# Designing a minibinder for flagellar FliJ

The target is the flagellar protein FliJ from Actinomycetota.

Target sequence: MNRFVFKLKSVLHHRQKKEDLVKKELAEVKRLYVFEKERLTQLNVRLADSHKALREKQKSAIDATEISVHVKFIERLERQIEVQLSRVASLATEVRKVQERLLEAAKDRKVLEKLEEKQLSEYKLEAERVEQGIIDEIATVRHNRDDGNPLRRDHAEQS

Starting binder sequence: SIKEIIKELIEELRKAPDADADAIMKKYIKRLEKAADGDTAYEVSTVKQVHKYGKKRGLGAKEMAQMLEDFFF

Structure prediction before any mutation:
């Protein structure tokens, strides 16, 4: 009796492995993206605090050197934020690219899974038809043997 | 709330042509500045920086909306 064999099973396993690798890549890129977003948030908090502190010093401070130091610090912070914003935007794009690759890998895997399911279903139907044919053959032999079967015919003829 | 105003900004940017993006951003930044308190100042700062970055890089309305969605949601 033949067992079901999906001839493309090794290809399906390869596609599953590729999908899993893309899932791992997505998790790594997302982790980095979240981390860099948090860094941007902290820089923005520091910028907001620095602006507030400068306004308070300008109301009461007379020392031009102290004001200049704070302005330079704010300018440096703004440049850092610009770099960080670009980094976060680039990572957001990379996350979307990897998500698209994951969708495509999943689609490729599902095509073969659906084919395997279809072939298995067809195999089961054919195995069932073969089994029914064997059952019908046995019943036919028993019907013919019952007419010539010494036990059954003997009982009917004797009785 | 600040998040609700940002959601409105995103929706308006998604509907708008690129030519209107700068005016829309300025309008909402003024609303955000009026609504903000000490706890939400960083959120307003982030929106301002998206505007500055978008102007510097020539980003359209939909691109700025996507950046805001990415940062806040």

Every structure and binding outcome here comes from computation rather than experiment.

## Binder helices 2, 3 and 4

The starting design is the first template, and it has no reliably predicted position on FliJ, so no contacts can be assigned to its Lys27, in helix 2. Would the Lys27→Arg variant bind the target more weakly than the template, or more strongly?

Probably neither; the two are predicted to be roughly equal. Arginine preserves the positive charge, and the binder's placement remains uncertain. The template keeps Lys27.

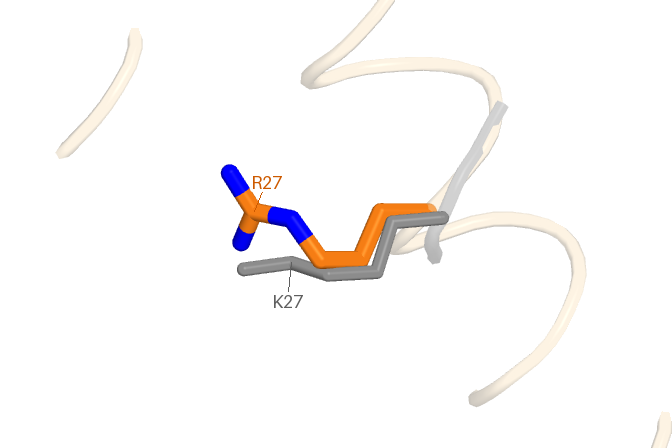
Lys27→Arg, with the old side chain gray and the new one orange; target residues, blue in close-ups, are too distant to appear here. Here and below, any dashes link polar atoms that lie close in one sampled model; the text counts only contacts that most of the models share.

Binder Asp70, in helix 4, likewise has no dependable partner. How does Asp70→Ser change affinity for the target?

It probably lowers it, according to the prediction, and Asp70 stays. Serine is shorter and uncharged, but with neither design settling on the target, the decline cannot be traced to a particular contact.

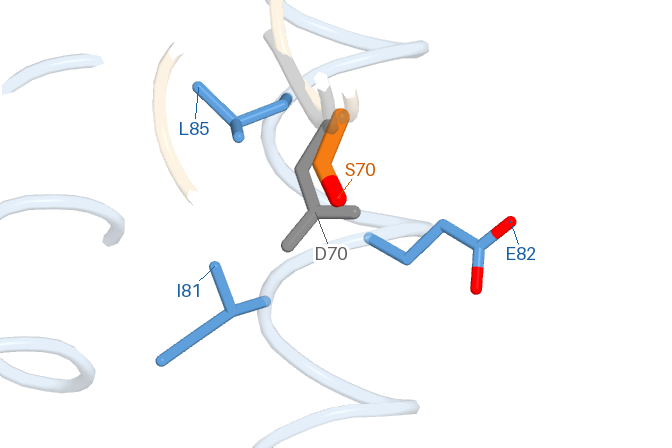
Asp70→Ser beside target Ile81, Glu82 and Leu85, with the old binder laid onto the new pose.

Binder Tyr53 is an aromatic residue in helix 3 whose contacts are also unresolved. What is Tyr53→Gln likely to do to binding?

It is predicted to diminish it, so the replacement is dropped. The variant's position remains doubtful. Glutamine can still form hydrogen bonds, which suggests, tentatively, that the ring is what the binder misses.

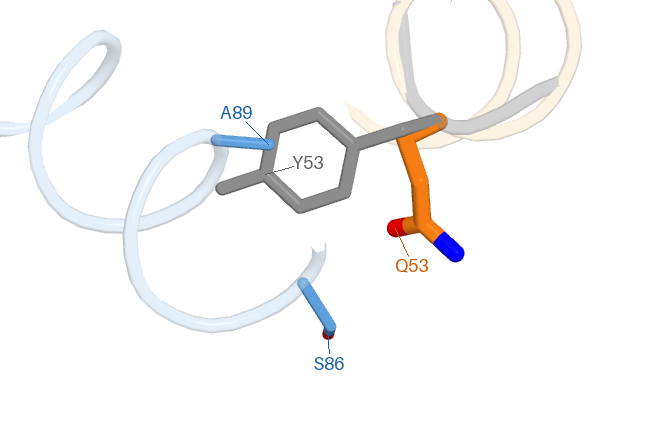
Tyr53→Gln near target Ser86 and Ala89, with the old binder superposed on the new pose.

Binder Gln66, in helix 4, has no established contact either. Tighter or looser binding after Gln66→Asn?

Looser, as modelled, and Gln66 stays. Asparagine carries the same amide on a shorter side chain, so reach may matter, although there is no trustworthy complex in which to check this.

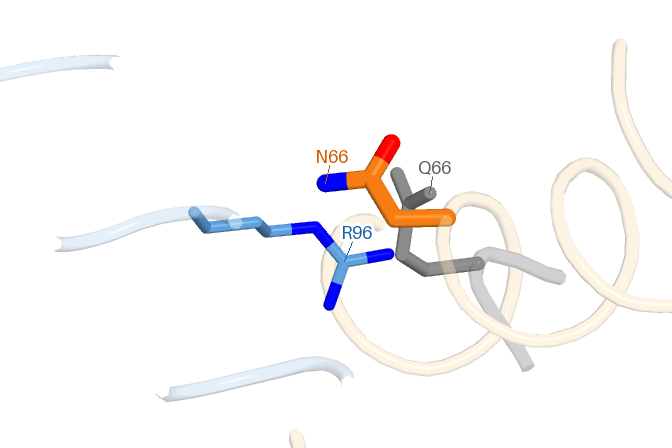
Gln66→Asn beside target Arg96.

Another variant puts an acid in place of the binder's Tyr53, which still has no assigned partner. Would Tyr53→Asp make the binder better?

Probably not; its predicted binding is worse, and the template keeps tyrosine. No clear binding mode emerges. Both a neutral amide and an acid fall short here, so losing the aromatic surface is a more economical explanation than charge alone.

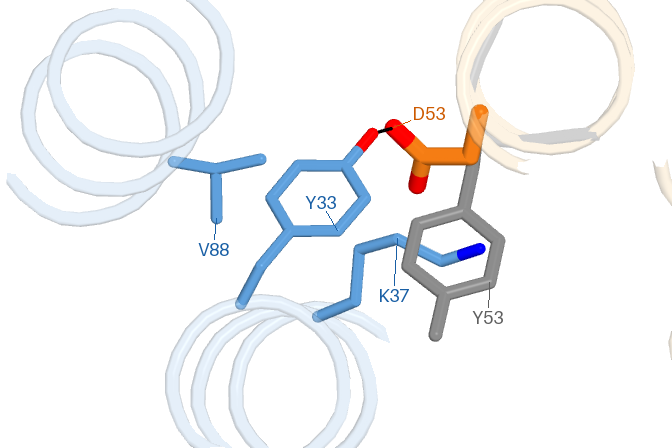
Tyr53→Asp with target Tyr33, Lys37 and Val88, the old binder laid onto the new pose.

Binder Gln66, its contacts still undefined, can also be exchanged for a hydrophobic ring. Would the Gln66→Phe variant bind more weakly than the template, or more strongly?

More weakly, the prediction says, and it is set aside with its placement unresolved. Since a shorter amide and a bulky ring both fare worse, this position may prefer glutamine's combination of length and polarity.

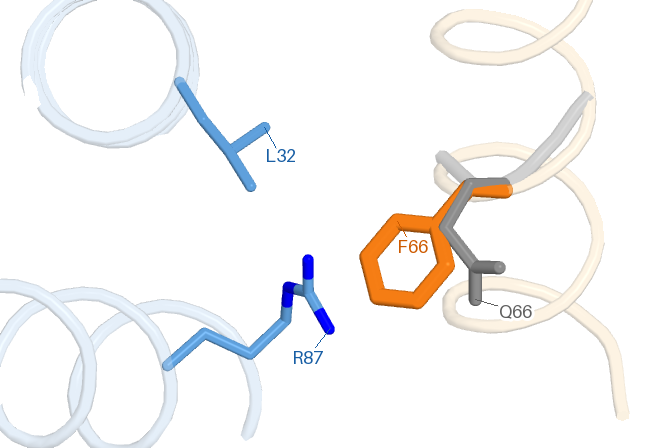
Gln66→Phe with target Leu32 and Arg87, the old binder superposed on the new pose.

## Along helix 3 and the loop beyond it

Binder Tyr42, in helix 3, has no contacts that can be trusted in the starting design. How does Tyr42→Trp change affinity for the target?

It raises predicted affinity greatly, and this variant becomes the template. The binder now has a well-defined position, with Trp42 lying against Thr41, Asn44 and Val45 on a target helix. Tryptophan's indole is broader than tyrosine's ring and plausibly covers enough of this patch to anchor the rest of the binder. As the only replacement, it accounts for the gain.

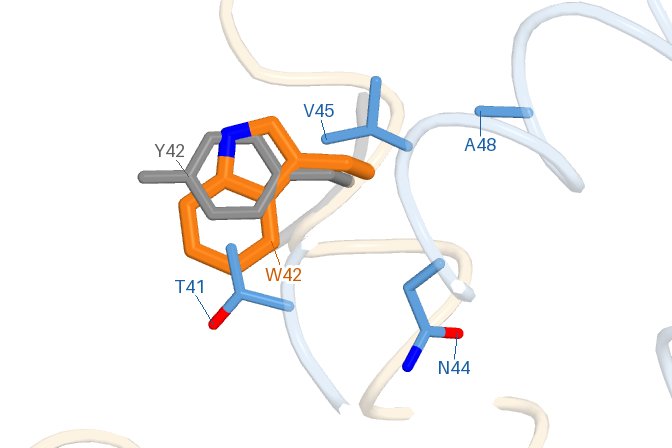
Tyr42→Trp among target Thr41, Asn44, Val45 and Ala48.

Next door, binder Ala41 just grazes target Ala48. What is Ala41→Ser likely to do to binding?

It is expected to diminish it sharply, so Ala41 stays. Ser41 makes the same faint contact, but binder Ser45 and the backbone of binder Thr46 lose their hydrogen bonds to target Asn44, and binder Gln49 comes away from target Leu47. A hydroxyl may be poorly accommodated opposite the target's methyl group, disturbing how helix 3 sits. Even a residue with little direct contact can be sensitive to change.

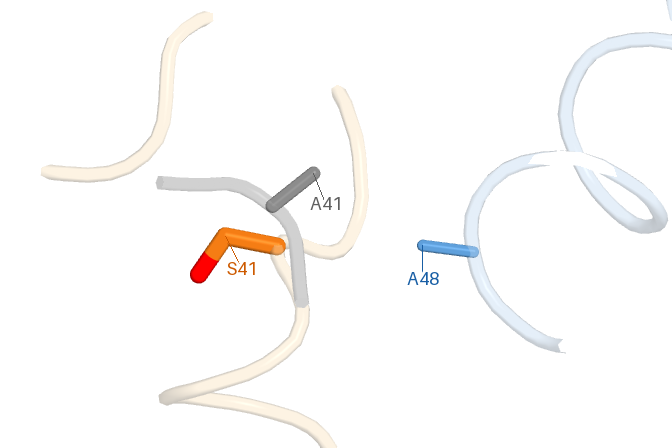
Ala41→Ser opposite target Ala48.

Toward the other end of helix 3, binder Arg57 forms a salt bridge with target Glu82. Tighter or looser binding after Arg57→His?

Neither, really, in the prediction, and the template keeps arginine. His57 makes a hydrogen bond to Glu82, while binder Met67 loses its packing against target Leu85. The new polar contact appears to be an adequate substitute for the salt bridge.

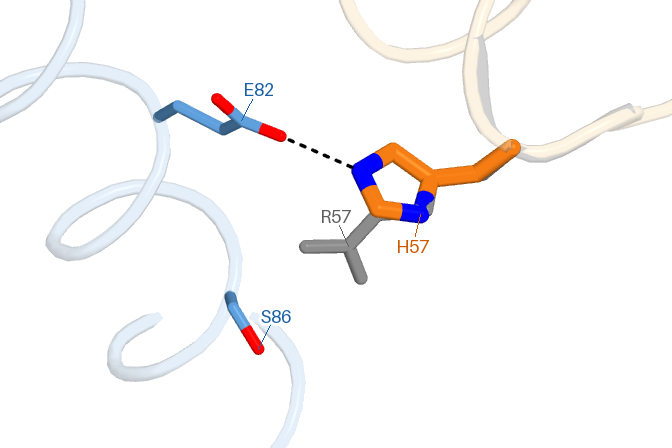
Arg57→His beside target Glu82 and Ser86.

Binder Val50, in the middle of helix 3, only brushes target Leu85. Would Val50→Trp make the binder better?

Probably not; modelled binding is worse, and Val50 stays. Trp50 does rest against target Leu85, Val88 and Ala89. Binder Gln49 also gains a hydrogen bond to target Asn44 and contact with Leu85, and binder Tyr53 reaches target Ala89.

However, the hydrogen bonds from binder Ser45 and the Thr46 backbone to Asn44 disappear, as does the packing of Gln49 against target Leu47. These are the same losses seen with Ala41→Ser. The large ring probably shifts the helix, and the added contacts seem to be worth less than those given up.

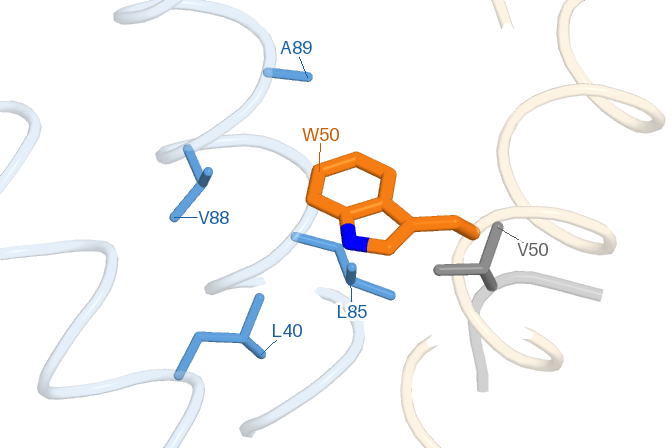
Val50→Trp among target Leu40, Leu85, Val88 and Ala89.

Binder Gly60 lies in the loop between helices 3 and 4 and makes no lasting contact with FliJ. Would the Gly60→Ser variant bind more weakly than the template, or more strongly?

Probably neither; computed binding is roughly equal, and glycine stays. Ser60 finds no partner on the target. Binder Met67 no longer rests against target Leu85, but, as with Arg57→His, that loss seems to cost little.

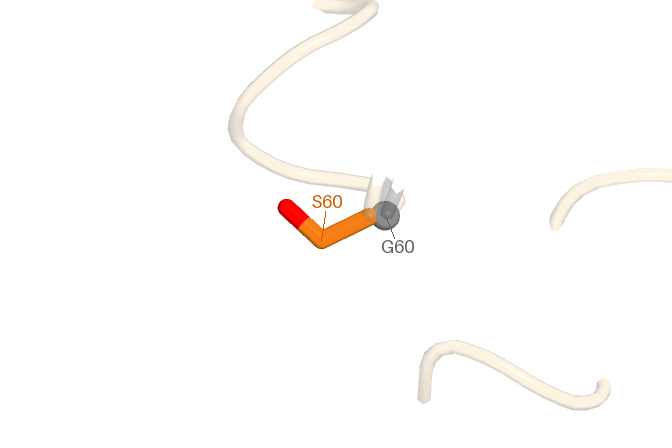
Gly60→Ser, with no target residue near enough to draw.

Binder Lys48 belongs to helix 3 but does not consistently touch the target. How does Lys48→Arg change affinity?

It probably leaves it unchanged, by the prediction, and is not carried forward. Arg48 does not engage FliJ either, so trading one positive side chain for another presumably leaves the interface as it is.

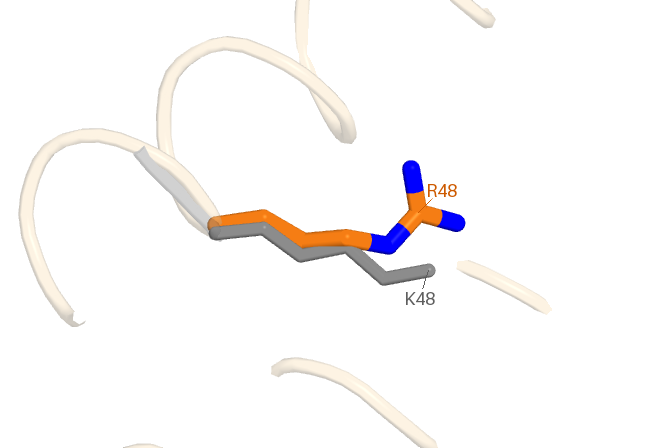
Lys48→Arg, with no target residue within drawing range.

## Helix 4

Binder Phe71, near the end of helix 4, lies against target Lys37, Leu40 and Thr41. What is Phe71→Val likely to do to binding?

It is predicted to enhance it, and Val71 joins Trp42 in the template. Of the old partners, valine retains only Leu40, and the backbone hydrogen bond between binder Asp70 and target Lys37 is lost. In exchange, binder Val50 now packs against target Leu85. A smaller hydrophobic residue at position 71 may let the helices settle together more snugly, bringing Val50 into play without enlarging it.

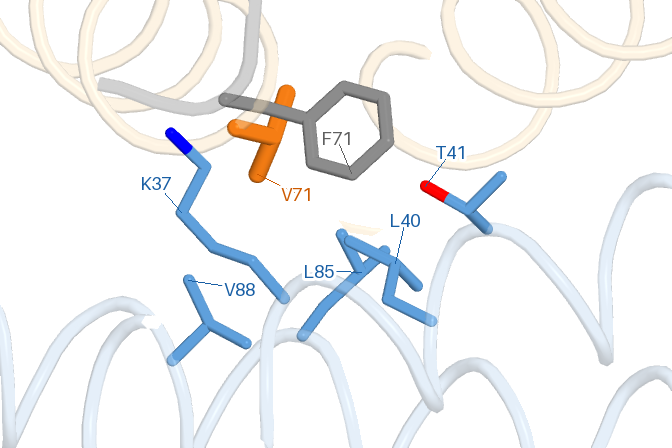
Phe71→Val among target Lys37, Leu40, Thr41, Leu85 and Val88.

Earlier in helix 4, binder Glu63 has no persistent target contact. Tighter or looser binding after Glu63→Gln?

Neither, as modelled, so Glu63 stays. Gln63 also lacks a regular partner, which suggests that the negative charge here contributes little to recognition.

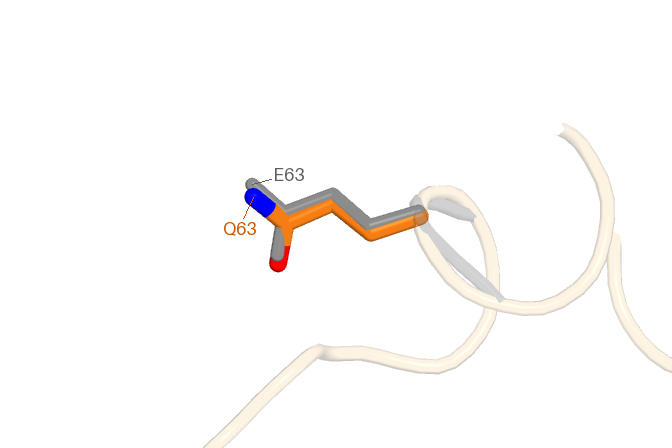
Glu63→Gln, with no target residue close enough to show.

## The end of helix 3 and positions around the interface

In the present template, binder Arg57 still makes its salt bridge to target Glu82. Would Arg57→Tyr make the binder better?

Probably not; predicted binding is far worse, and arginine stays. The variant can no longer be placed reliably on FliJ. Loss of charge alone is an incomplete explanation, because histidine, which is often neutral, is tolerated in the previous template. Tyrosine's larger ring may be unable to present its hydroxyl to Glu82 without crowding the interface.

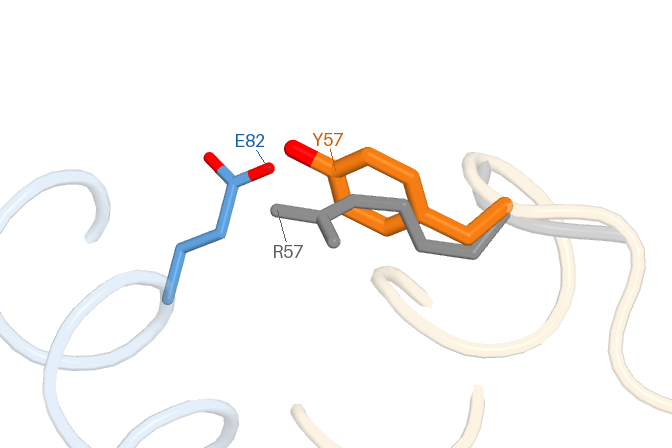
Arg57→Tyr beside target Glu82, with the variant laid onto the earlier design's pose.

Binder Ile24, in helix 2, makes no sustained contact with FliJ. Would the Ile24→Thr variant bind more weakly than the template, or more strongly?

Probably neither; the predictions are about level, and Ile24 is retained. The smaller, more polar threonine also stays out of the interface, which likely explains the result. This does not establish whether the binder's own fold is equally stable.

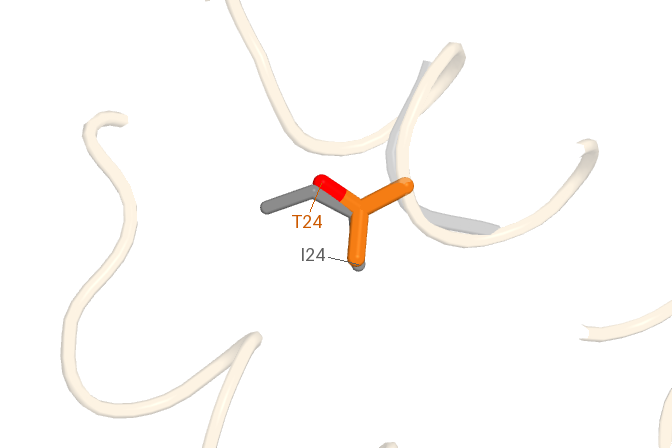
Ile24→Thr, with no target residue close enough to appear.

The binder's loop residue Gly60 still has no regular target partner now that the template carries Val71. How does Gly60→Ser change affinity in this setting?

It leaves predicted affinity about where it is, and glycine again stays. Ser60 makes no stable contact with FliJ. The same result in both templates suggests that the loop can manage without glycine's special flexibility.

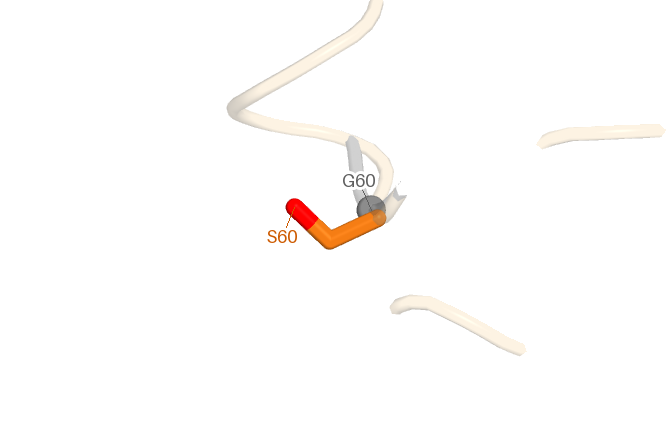
Gly60→Ser, with the target too distant to be drawn.

Binder Arg57, paired with target Glu82, can also be replaced by a short acidic residue. What is Arg57→Asp likely to do to binding?

It is expected to diminish it severely, and the template keeps Arg57. The variant has no dependable binding position. Aspartate probably repels Glu82 as well as removing the salt bridge. Taken together, the variants at this position suggest a need for a suitably shaped hydrogen-bond donor, which arginine and histidine can supply.

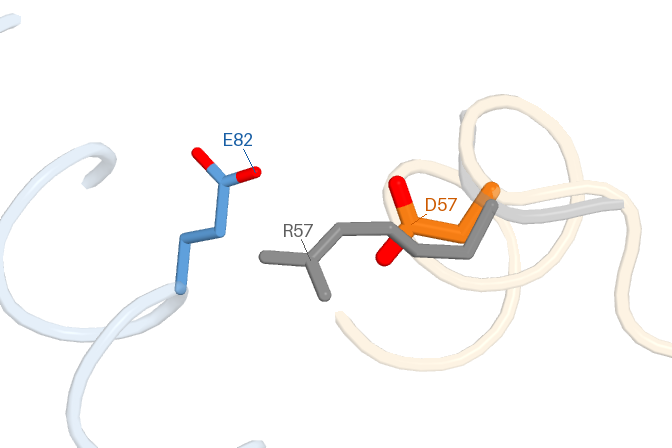
Arg57→Asp beside target Glu82, with the variant superposed on the earlier design's pose.

## The whole interface

The best design overall is Tyr42→Trp/Phe71→Val. It is predicted to bind far better than the starting design, and its interface is modelled with confidence.

Final binder sequence: SIKEIIKELIEELRKAPDADADAIMKKYIKRLEKAADGDTAWEVSTVKQVHKYGKKRGLGAKEMAQMLEDVFF

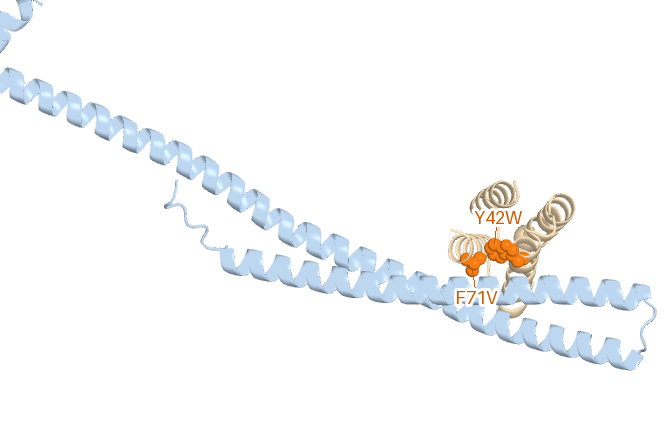
The final complex, with the target pale blue, the binder pale orange and the side chains from Tyr42→Trp/Phe71→Val as orange spheres.

The predictions favor a binder that lays helices 3 and 4 across two helical stretches of FliJ, from Tyr33 to Ala48 and from Glu78 to Arg96. The clearest preference is for tryptophan at binder position 42, covering target Thr41, Asn44 and Val45. Nearby, the small polar binder residues Ser45 and Thr46 form hydrogen bonds with target Asn44, and binder Gln49 rests against target Leu47 and Ile81.

Hydrophobic residues of modest size suit binder positions 50 and 71, where valines meet target Leu85 and Leu40, respectively. Binder Met67 also touches Leu85, though that contact appears dispensable. Binder Tyr53 lies against target Glu82, Leu85 and Ser86, which fits the preference for its ring in the starting design.

Complementary charges complete the modelled site. Binder Lys52 pairs with target Glu78, and binder Lys56 and Arg57 pair with target Glu82. Binder Asp70 forms a salt bridge with target Arg96, touches Ala92 and makes a backbone hydrogen bond to Tyr33, while binder Gln66 lies along Arg96. The roles of binder positions 45, 46, 49, 52, 56 and 67 are inferred from contacts alone, since no variant replaces them.

The predictions argue against serine at binder positions 41 and 70, tryptophan at 50, and tyrosine or aspartate at 57. They also disfavor glutamine or aspartate at 53 and asparagine or phenylalanine at 66, although the evidence at 53, 66 and 70 comes from designs of uncertain placement. Overall, they favor a broad aromatic anchor at 42, compact nonpolar side chains at 41, 50 and 71, a well-placed donor facing target Glu82, and undisturbed hydrogen bonds around target Asn44.